# Mutating a nanobody against a DUF4279 protein

The starting design is a nanobody that lays its three CDR loops across the strands and neighboring loops of its target, a DUF4279 domain-containing protein from Bacillota. All structures and binding effects described here are computed, and none has been measured.

Target sequence: MDNTNVLVDFRIIGDNYNIQEITDILLIKPSRYWKSGDDILQTGRKYDCTEWIFSTGYEETLDISTQIKKIKSIFLEKSNQLVSLREKYNLKYCIEIVIKIENNAVPAIYLDSEIINFAAIIGATFDFDTYINF

Starting nanobody: QVQLQESGGGLVQAGGSLRLSCAASGRTSIIFIMGWFRQAPGTEREFVAAINRYDLDTYYADSVKGRFTISIDKAKNTVYLQMNSLKPEDTAVYYCAADLDRRLPGDFDYWGQGTQVTVSS

Backbone model:
């Protein structure tokens, strides 16, 4: 049986912005990206916004802090760049925490003052998305 | 990590039907979307169909809409592709794939070894 897994995404969301510029300024390669108006595969549907996404990938843990630490280690030092990019492109930032609960093992959910302050500085939201596999 | 194993390929006459299966094993709880791609010799791999295992939403390439149906048996971690009204153009190696991204199908992280489907006229 699988165990509880946690993933954290740092998402950069906007209408039309230059994906390569984000990558070049941050010096961080995204895990996934798409551009507004691109085809969603060959389904005939199109993306309605542009997103640049860095993902920690899933990790078995009962404490979300272990995955948030990875985001902090990469993005905290980029605060000035992130503020500048937000102003240039009118971006939205989102720190998304995905929790896949197995065997009723709910992880500790804790946000320290460092990540809270970082999110406030760059104007990021937190989004918790929880899935329970029965 | 995650292993995907396809089955059900073979030779079929145009107008016929085949059903492909893909069984997932390993850390299957991290899979959000399972799907199928295909590749004919000398072409790029193309998307065929996908299903989100949580909300059961389905996605189809325009070239297969109305002819192919994707479904899932969550208890067996197995996805099926029912292919009806097959055409010679459907001849390809069909690959099962798994995507961990809960938003929309995009980059698939895990791939099977492929199963050959040949449609003769």
């Amino acid at each position: 049986m699988d165990n509880t897994n946690v993933l954290v995404d740092f998402r950069i969301i906007g209408d039309n912005y230059n994906i390569q510029e984000i990558t070049d300024i941050l010096l961080i390669k995204p895990s996934r990206y798409w551009k507004s108006g691109d085809d969603i595969l060959q389904t005939g549907r199109k993306y309605d916004c542009t997103e640049w996404i860095f993902s920690t990938g899933y990790e078995e843990t009962l404490d979300i802090s272990t995955q948030i630490k990875k985001i902090k280690s990469i993005f905290l030092e980029k605060s000035n760049q992130l503020v500048s990019l937000r102003e240039k492109y009118n971006l939205k930032y989102c720190i998304e925490i995905v929790i896949k609960i197995e065997n009723n093992a709910v992880p500790a959910i804790y946000l320290d003052s460092e990540i809270i302050n970082f999110a406030a500085i760059i104007g990021a939201t937190f989004d918790f998305d929880t899935y329970i596999n029965f | 990590q995650v292993q995907l194993q396809e089955s059900g390929g073979g030779l079929v006459q145009a107008g016929g039907s085949l059903r492909l299966s893909c069984a997932a094993s390993g850390r299957t709880s991290i899979i959000f979307i399972m799907g199928w791609f295909r590749q004919a010799p000398g072409t790029e791999r193309e998307f065929v169909a996908a299903i989100n295992r949580y909300d059961l939403d389905t996605y189809y390439a325009d070239s297969v809409k109305g002819r192919f149906t994707i479904s899932i048996d969550k208890a067996k971690n197995t996805v099926y592709l029912q292919m009806n009204s097959l055409k010679p153009e459907d001849t390809a190696v069909y690959y099962c794939a798994a995507d961990l991204d809960r938003r929309l199908p995009g980059d698939f992280d895990y791939w099977g070894q492929g199963t050959q489907v040949t449609v003769s006229s």

Numbering is sequential along each chain and follows no antibody scheme. CDR1 sits by target Asp2, Asn5 and Lys100, and CDR2 reaches target Tyr131. CDR3 meets target Arg32 and an acidic patch of Asp9, Glu96 and Asp129, while the framework rests on target Leu41 and Thr43. Each variant is made from the template, meaning the best design so far, and compared with it.

## I30R+D107G

Binder Ile30 lies against target Asn5 and Tyr58, its backbone hydrogen-bonded to Lys100, while binder Asp107 grazes target Arg32. What happens when they become arginine and glycine?

Predicted affinity is lower. The variant cannot be placed reliably, but a long, charged side chain may fit poorly where isoleucine packed.

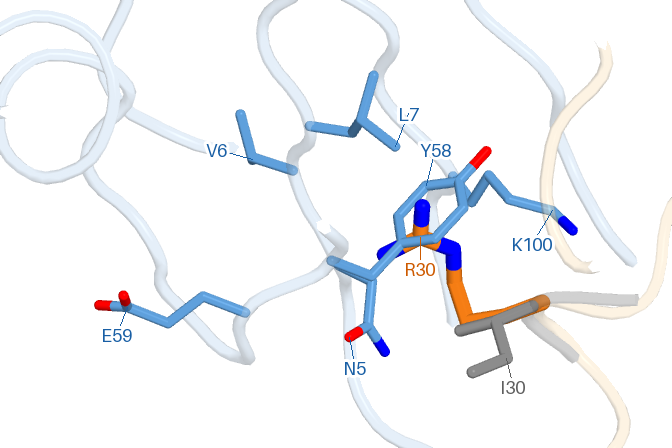
I30R is overlaid on the template's pose near target Asn5, Tyr58 and Lys100, with the old side chain gray, the new one orange and target residues blue. Dashes in these pictures mark polar contacts in a single prediction; a bond that most other predictions lack is treated as absent in the text.

## D99N+D107R

Binder Asp99 and Asp107 both just reach target Arg32. Does exchanging them for asparagine and arginine matter?

The variant performs about the same in silico and is not kept. Its pose is uncertain, though neither negative charge appears essential.

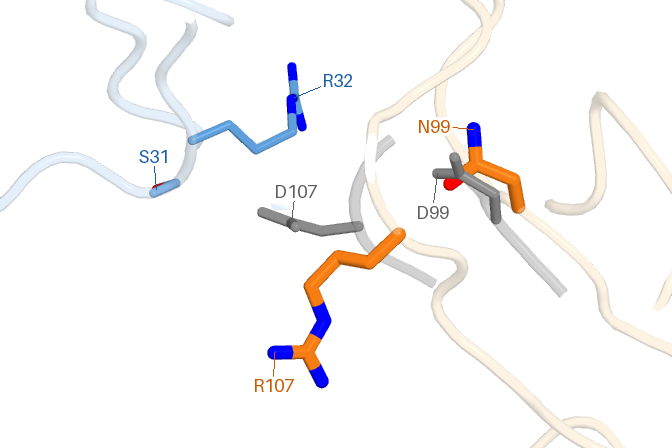
D99N and D107R appear beside target Ser31 and Arg32.

## D101Y

Binder Asp101 forms a salt bridge with target Arg32. How does tyrosine compare?

Predicted affinity is essentially unchanged, and the template stays. The ring packs against target Leu7, Arg32 and Tyr58, which may compensate for the lost charge pair.

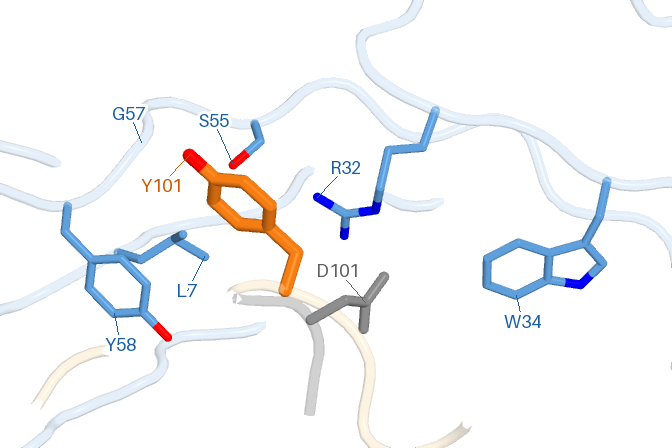
D101Y is shown with target Leu7, Arg32 and Tyr58.

## R27V+Y59R

Binder Arg27 hydrogen-bonds to target Asn5 and pairs with Glu60, while binder Tyr59 rests on target Thr43 and Arg45. What do valine and arginine do in their places?

They are predicted to destabilize the complex. No dependable pose emerges, but valine lacks arginine's polar reach, and target Arg45 might repel the new arginine.

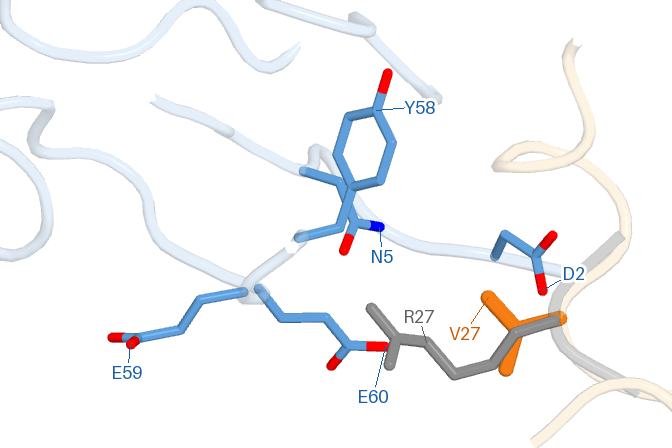
R27V is overlaid on the template's pose near target Asn5 and Glu60.

## R102Y+R103G

Binder Arg102 forms salt bridges with target Glu96 and Asp129, and binder Arg103 with target Asp9 and Glu96. Both also lie near the like charge of target Arg11. How do tyrosine and glycine fare?

This variant is expected to be a weaker binder. Its contacts are unresolved, but losing attraction to the acidic patch probably outweighs any relief from repulsion.

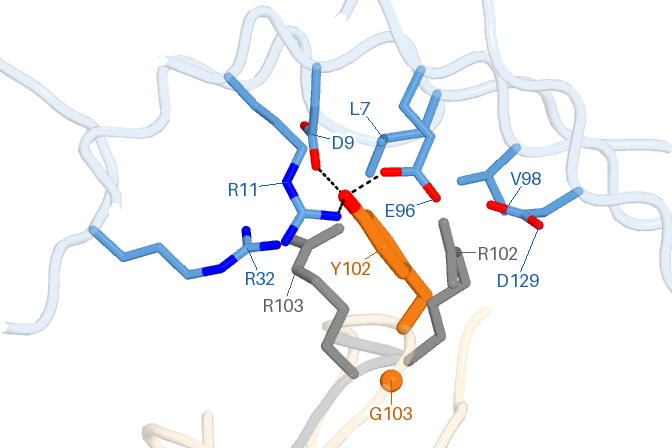
R102Y and R103G appear with target Asp9, Arg11, Glu96 and Asp129.

## R27Y+L104W

Binder Arg27 engages target Asn5 and Glu60. Binder Leu104 touches target Ile40 and bonds through its backbone to Arg32. What follows when both become aromatic?

The variant underperforms in silico, without a trustworthy pose. A lost salt bridge or crowding by tryptophan could be responsible.

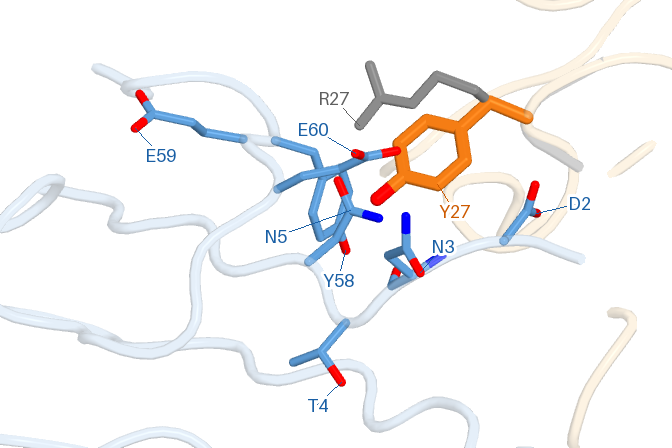
R27Y is overlaid on the template's pose beside target Asn5, Tyr58 and Glu60.

## Y54R+D101N

Binder Tyr54 hydrogen-bonds to target Lys100 and Asn133 and leans on Tyr131, while binder Asp101 pairs with target Arg32. What is the effect of arginine and asparagine here?

Predicted affinity is lower, and the new contacts are uncertain. Since D101Y was tolerated, suspicion falls on placing arginine near target Lys100, although that mutation is not tested alone.

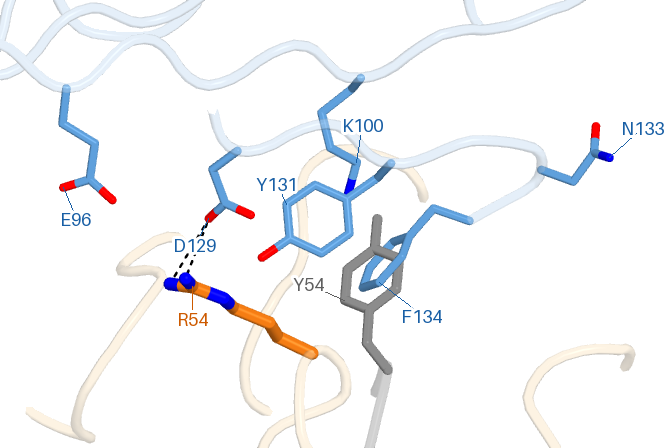
Y54R is shown near target Lys100, Tyr131 and Asn133.

## R53N+Y59T

Binder Arg53 brushes target Asn133, and binder Tyr59 lies against target Thr43 and Arg45. How do smaller polar residues perform?

They underperform in silico. The pose is unclear, but both variants replacing Tyr59 lose ground, suggesting that its ring provides useful packing.

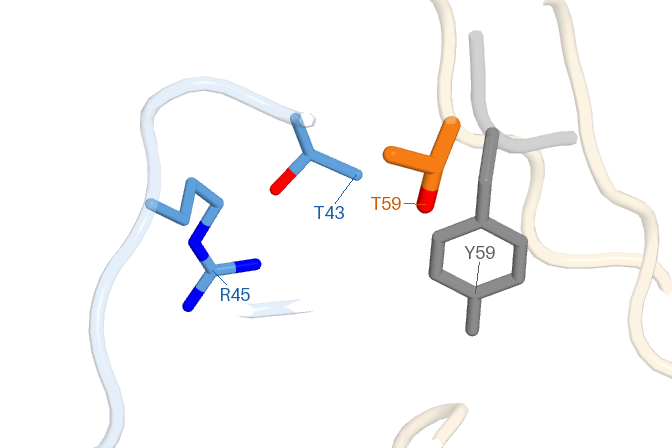
Y59T appears beside target Thr43 and Arg45.

## I30R+R102T

Binder Ile30 contacts target Asn5, Tyr58 and Lys100, while binder Arg102 bridges target Glu96 and Asp129. What if the first becomes arginine and the second threonine?

A weaker binder is expected, with no reliable placement. Disturbed packing and lost charge pairing are both plausible causes.

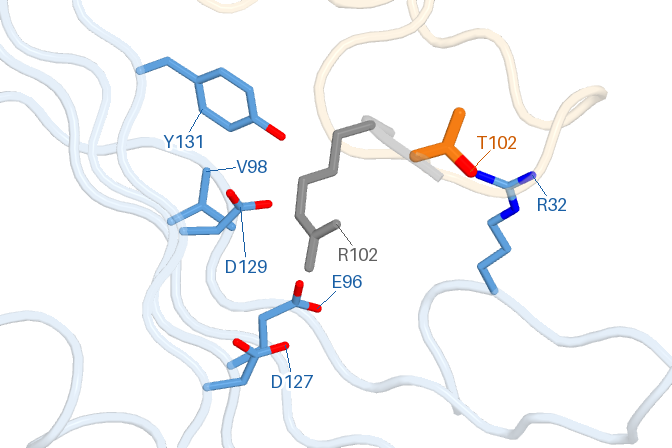
R102T is overlaid on the template's pose near target Glu96, Asp129 and Tyr131.

## T28R+D99Y

The backbone of binder Thr28 hydrogen-bonds to target Asp2, and binder Asp99 skims target Arg32. Do arginine and tyrosine shift the balance?

Predicted affinity holds about level, so the starting design remains the template. Binder Tyr99 packs against target Arg32, but binder Arg28 and Ser29 lose their hydrogen bonds to target Asp2. Gains and losses may cancel.

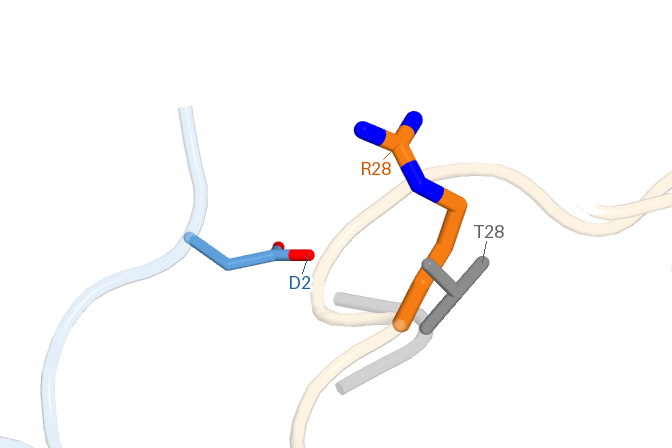
T28R is shown with target Asp2.

## G106P

Binder Gly106 makes only glancing contact with target Arg32, Leu41 and Tyr47. What does proline do here?

It is predicted to stabilize the complex and enters the template. Proline packs against target Arg32 and Trp34, while binder Arg103 gains contact with target Trp34 and binder Leu104 with target Leu41. Some CDR1 contacts lapse, but the ring probably adds useful surface and restrains CDR3 in a suitable shape.

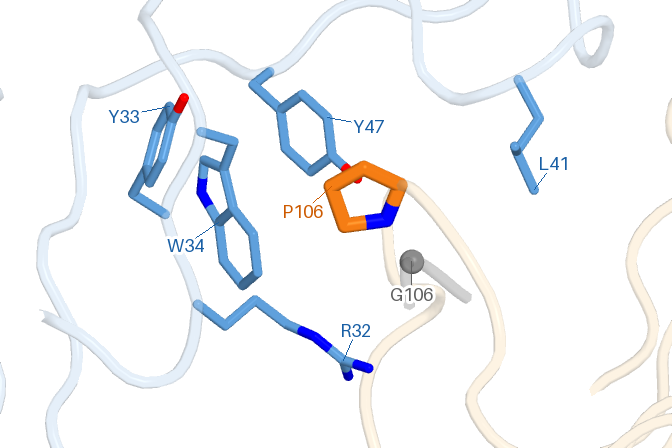
G106P appears among target Arg32, Trp34, Leu41 and Tyr47.

## R27Q+P105Q

In this template, binder Arg27 hydrogen-bonds to target Asn5, and binder Pro105 rests on target Arg32. How does glutamine serve at both positions?

The result is roughly a tie in silico, and neither mutation is kept. Gln27 scarcely reaches the target. Gln105 packs against target Arg32 and Trp34, but binder Pro106 loses those same contacts, suggesting a simple exchange.

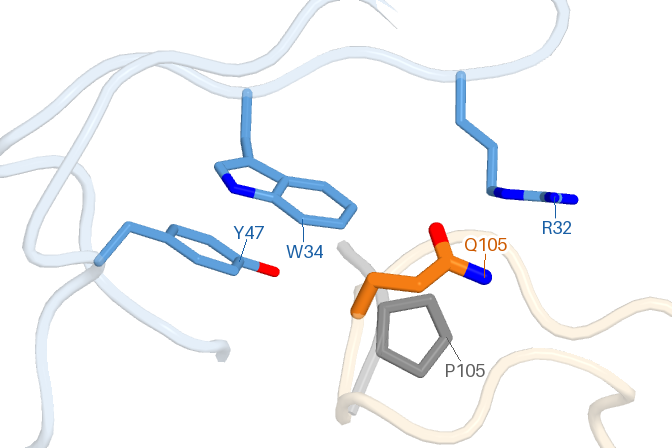
P105Q is shown beside target Arg32, Trp34 and Tyr47.

## F32H+P105I

Binder Phe32 sits against target Val98, Lys100 and Tyr131, and binder Pro105 against target Arg32. What comes of histidine and isoleucine?

Predicted affinity is higher, and both mutations carry forward. His32 keeps contact with target Tyr131 and hydrogen-bonds to Lys100, which a phenyl ring cannot do. Ile105 lies against target Arg32 and Trp34. Either the polar bond or the added packing could explain the gain.

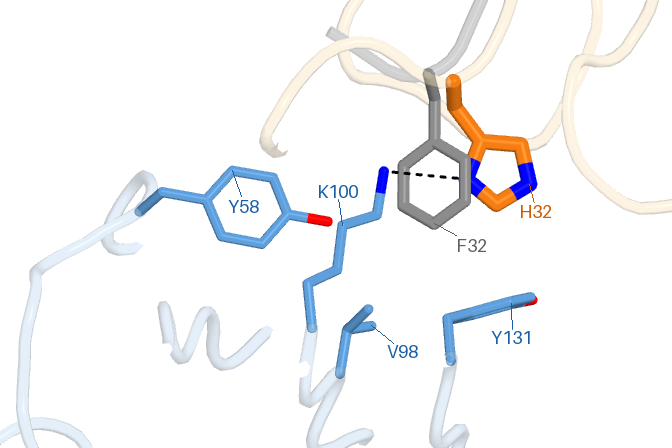
F32H appears with target Val98, Lys100 and Tyr131.

## Y54D+R102P

Binder Tyr54 touches target Lys100 and Tyr131, while binder Arg102 pairs with target Glu96 and Asp129. How do aspartate and proline compare?

The variant is expected to be a far weaker binder. Asp54 gains a salt bridge to target Lys100, but Pro102 merely grazes target Tyr131. Abandoning the acidic patch is a likely cost, and proline may also distort the loop.

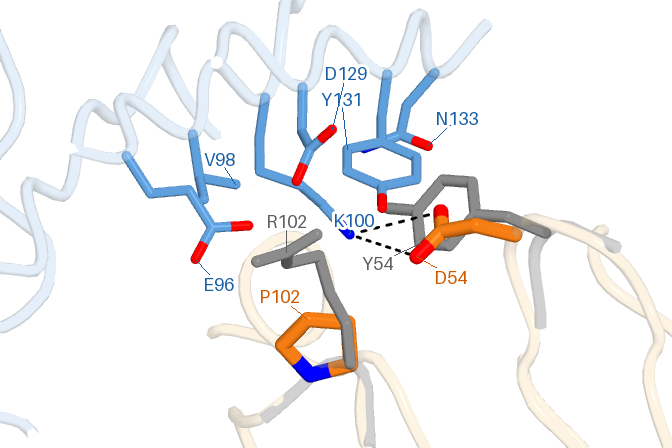
Y54D and R102P are shown with target Glu96, Lys100, Asp129 and Tyr131.

## S29T+D99G

Binder Ser29 hydrogen-bonds to target Asp2 and touches Glu102, while binder Asp99 has no lasting target contact. What happens with threonine and glycine?

The variant outperforms the template in silico and replaces it. Thr29 keeps the backbone bond to target Asp2, while its hydroxyl now bonds to target Glu102 and Asn133. These bonds may explain the gain, although Gly99, also without steady contact, could act through loop shape.

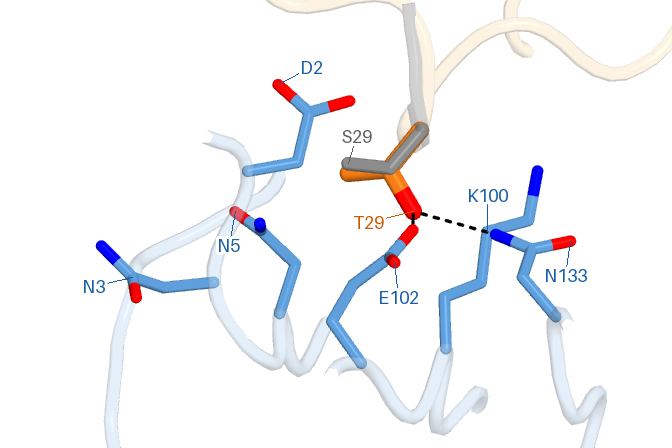
S29T appears near target Asp2, Glu102 and Asn133.

## T29F

Binder Thr29 hydrogen-bonds to target Asp2, Glu102 and Asn133. What does phenylalanine do in this spot?

It is predicted to destabilize the complex greatly, so threonine stays. The ring contacts target Asp2, Asn5 and Glu102, but the position's hydrogen bonds vanish, as does the bond from binder Thr28 to target Asp2. Nonpolar bulk seems a poor substitute in this polar corner.

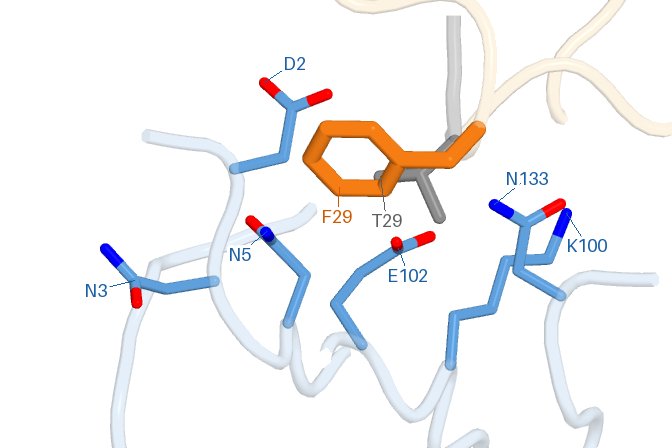
T29F is shown among target Asp2, Asn5, Glu102 and Asn133.

## S29T+F32H+D99G+P105I+G106P

The best design overall carries these mutations. Its predicted affinity is far higher than the starting design's, and its interface is modelled with confidence.

Final nanobody: QVQLQESGGGLVQAGGSLRLSCAASGRTTIIHIMGWFRQAPGTEREFVAAINRYDLDTYYADSVKGRFTISIDKAKNTVYLQMNSLKPEDTAVYYCAAGLDRRLIPDFDYWGQGTQVTVSS

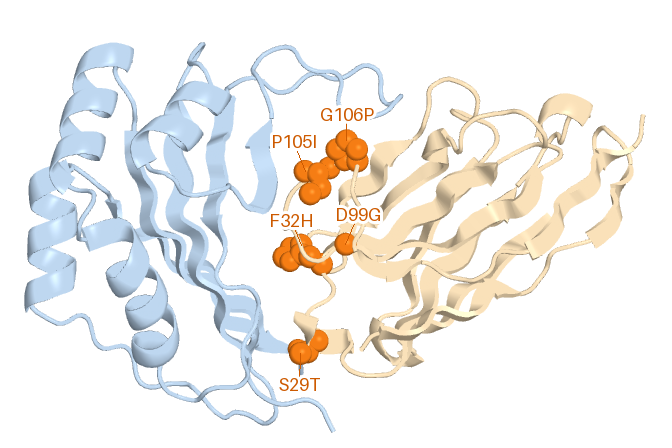
The final complex shows the target in pale blue, the binder in pale orange and the mutated side chains as orange spheres.

The predictions favor arginines at binder positions 102 and 103, which in the final complex pair with target Glu96 and Asp129, and with Asp9 and Glu51, respectively. Beside them, they favor nonpolar Leu104, Ile105 and Pro106 over target Ile40, Trp34 and Leu41. Of the retained mutations, only G106P shows its benefit in isolation.

In CDR1, the favored pattern is a small hydroxyl-bearing residue at 29, isoleucine at 30 against target Tyr58, and a ring at 32 that can hydrogen-bond to target Lys100. Binder Tyr54 and Tyr59 seem worth keeping, though that evidence comes from paired mutations, while positions 99 and 101 appear more tolerant. The predictions argue against a bulky aromatic at binder position 29, arginine at 30, and removing the positive charges that face the target's acidic patch.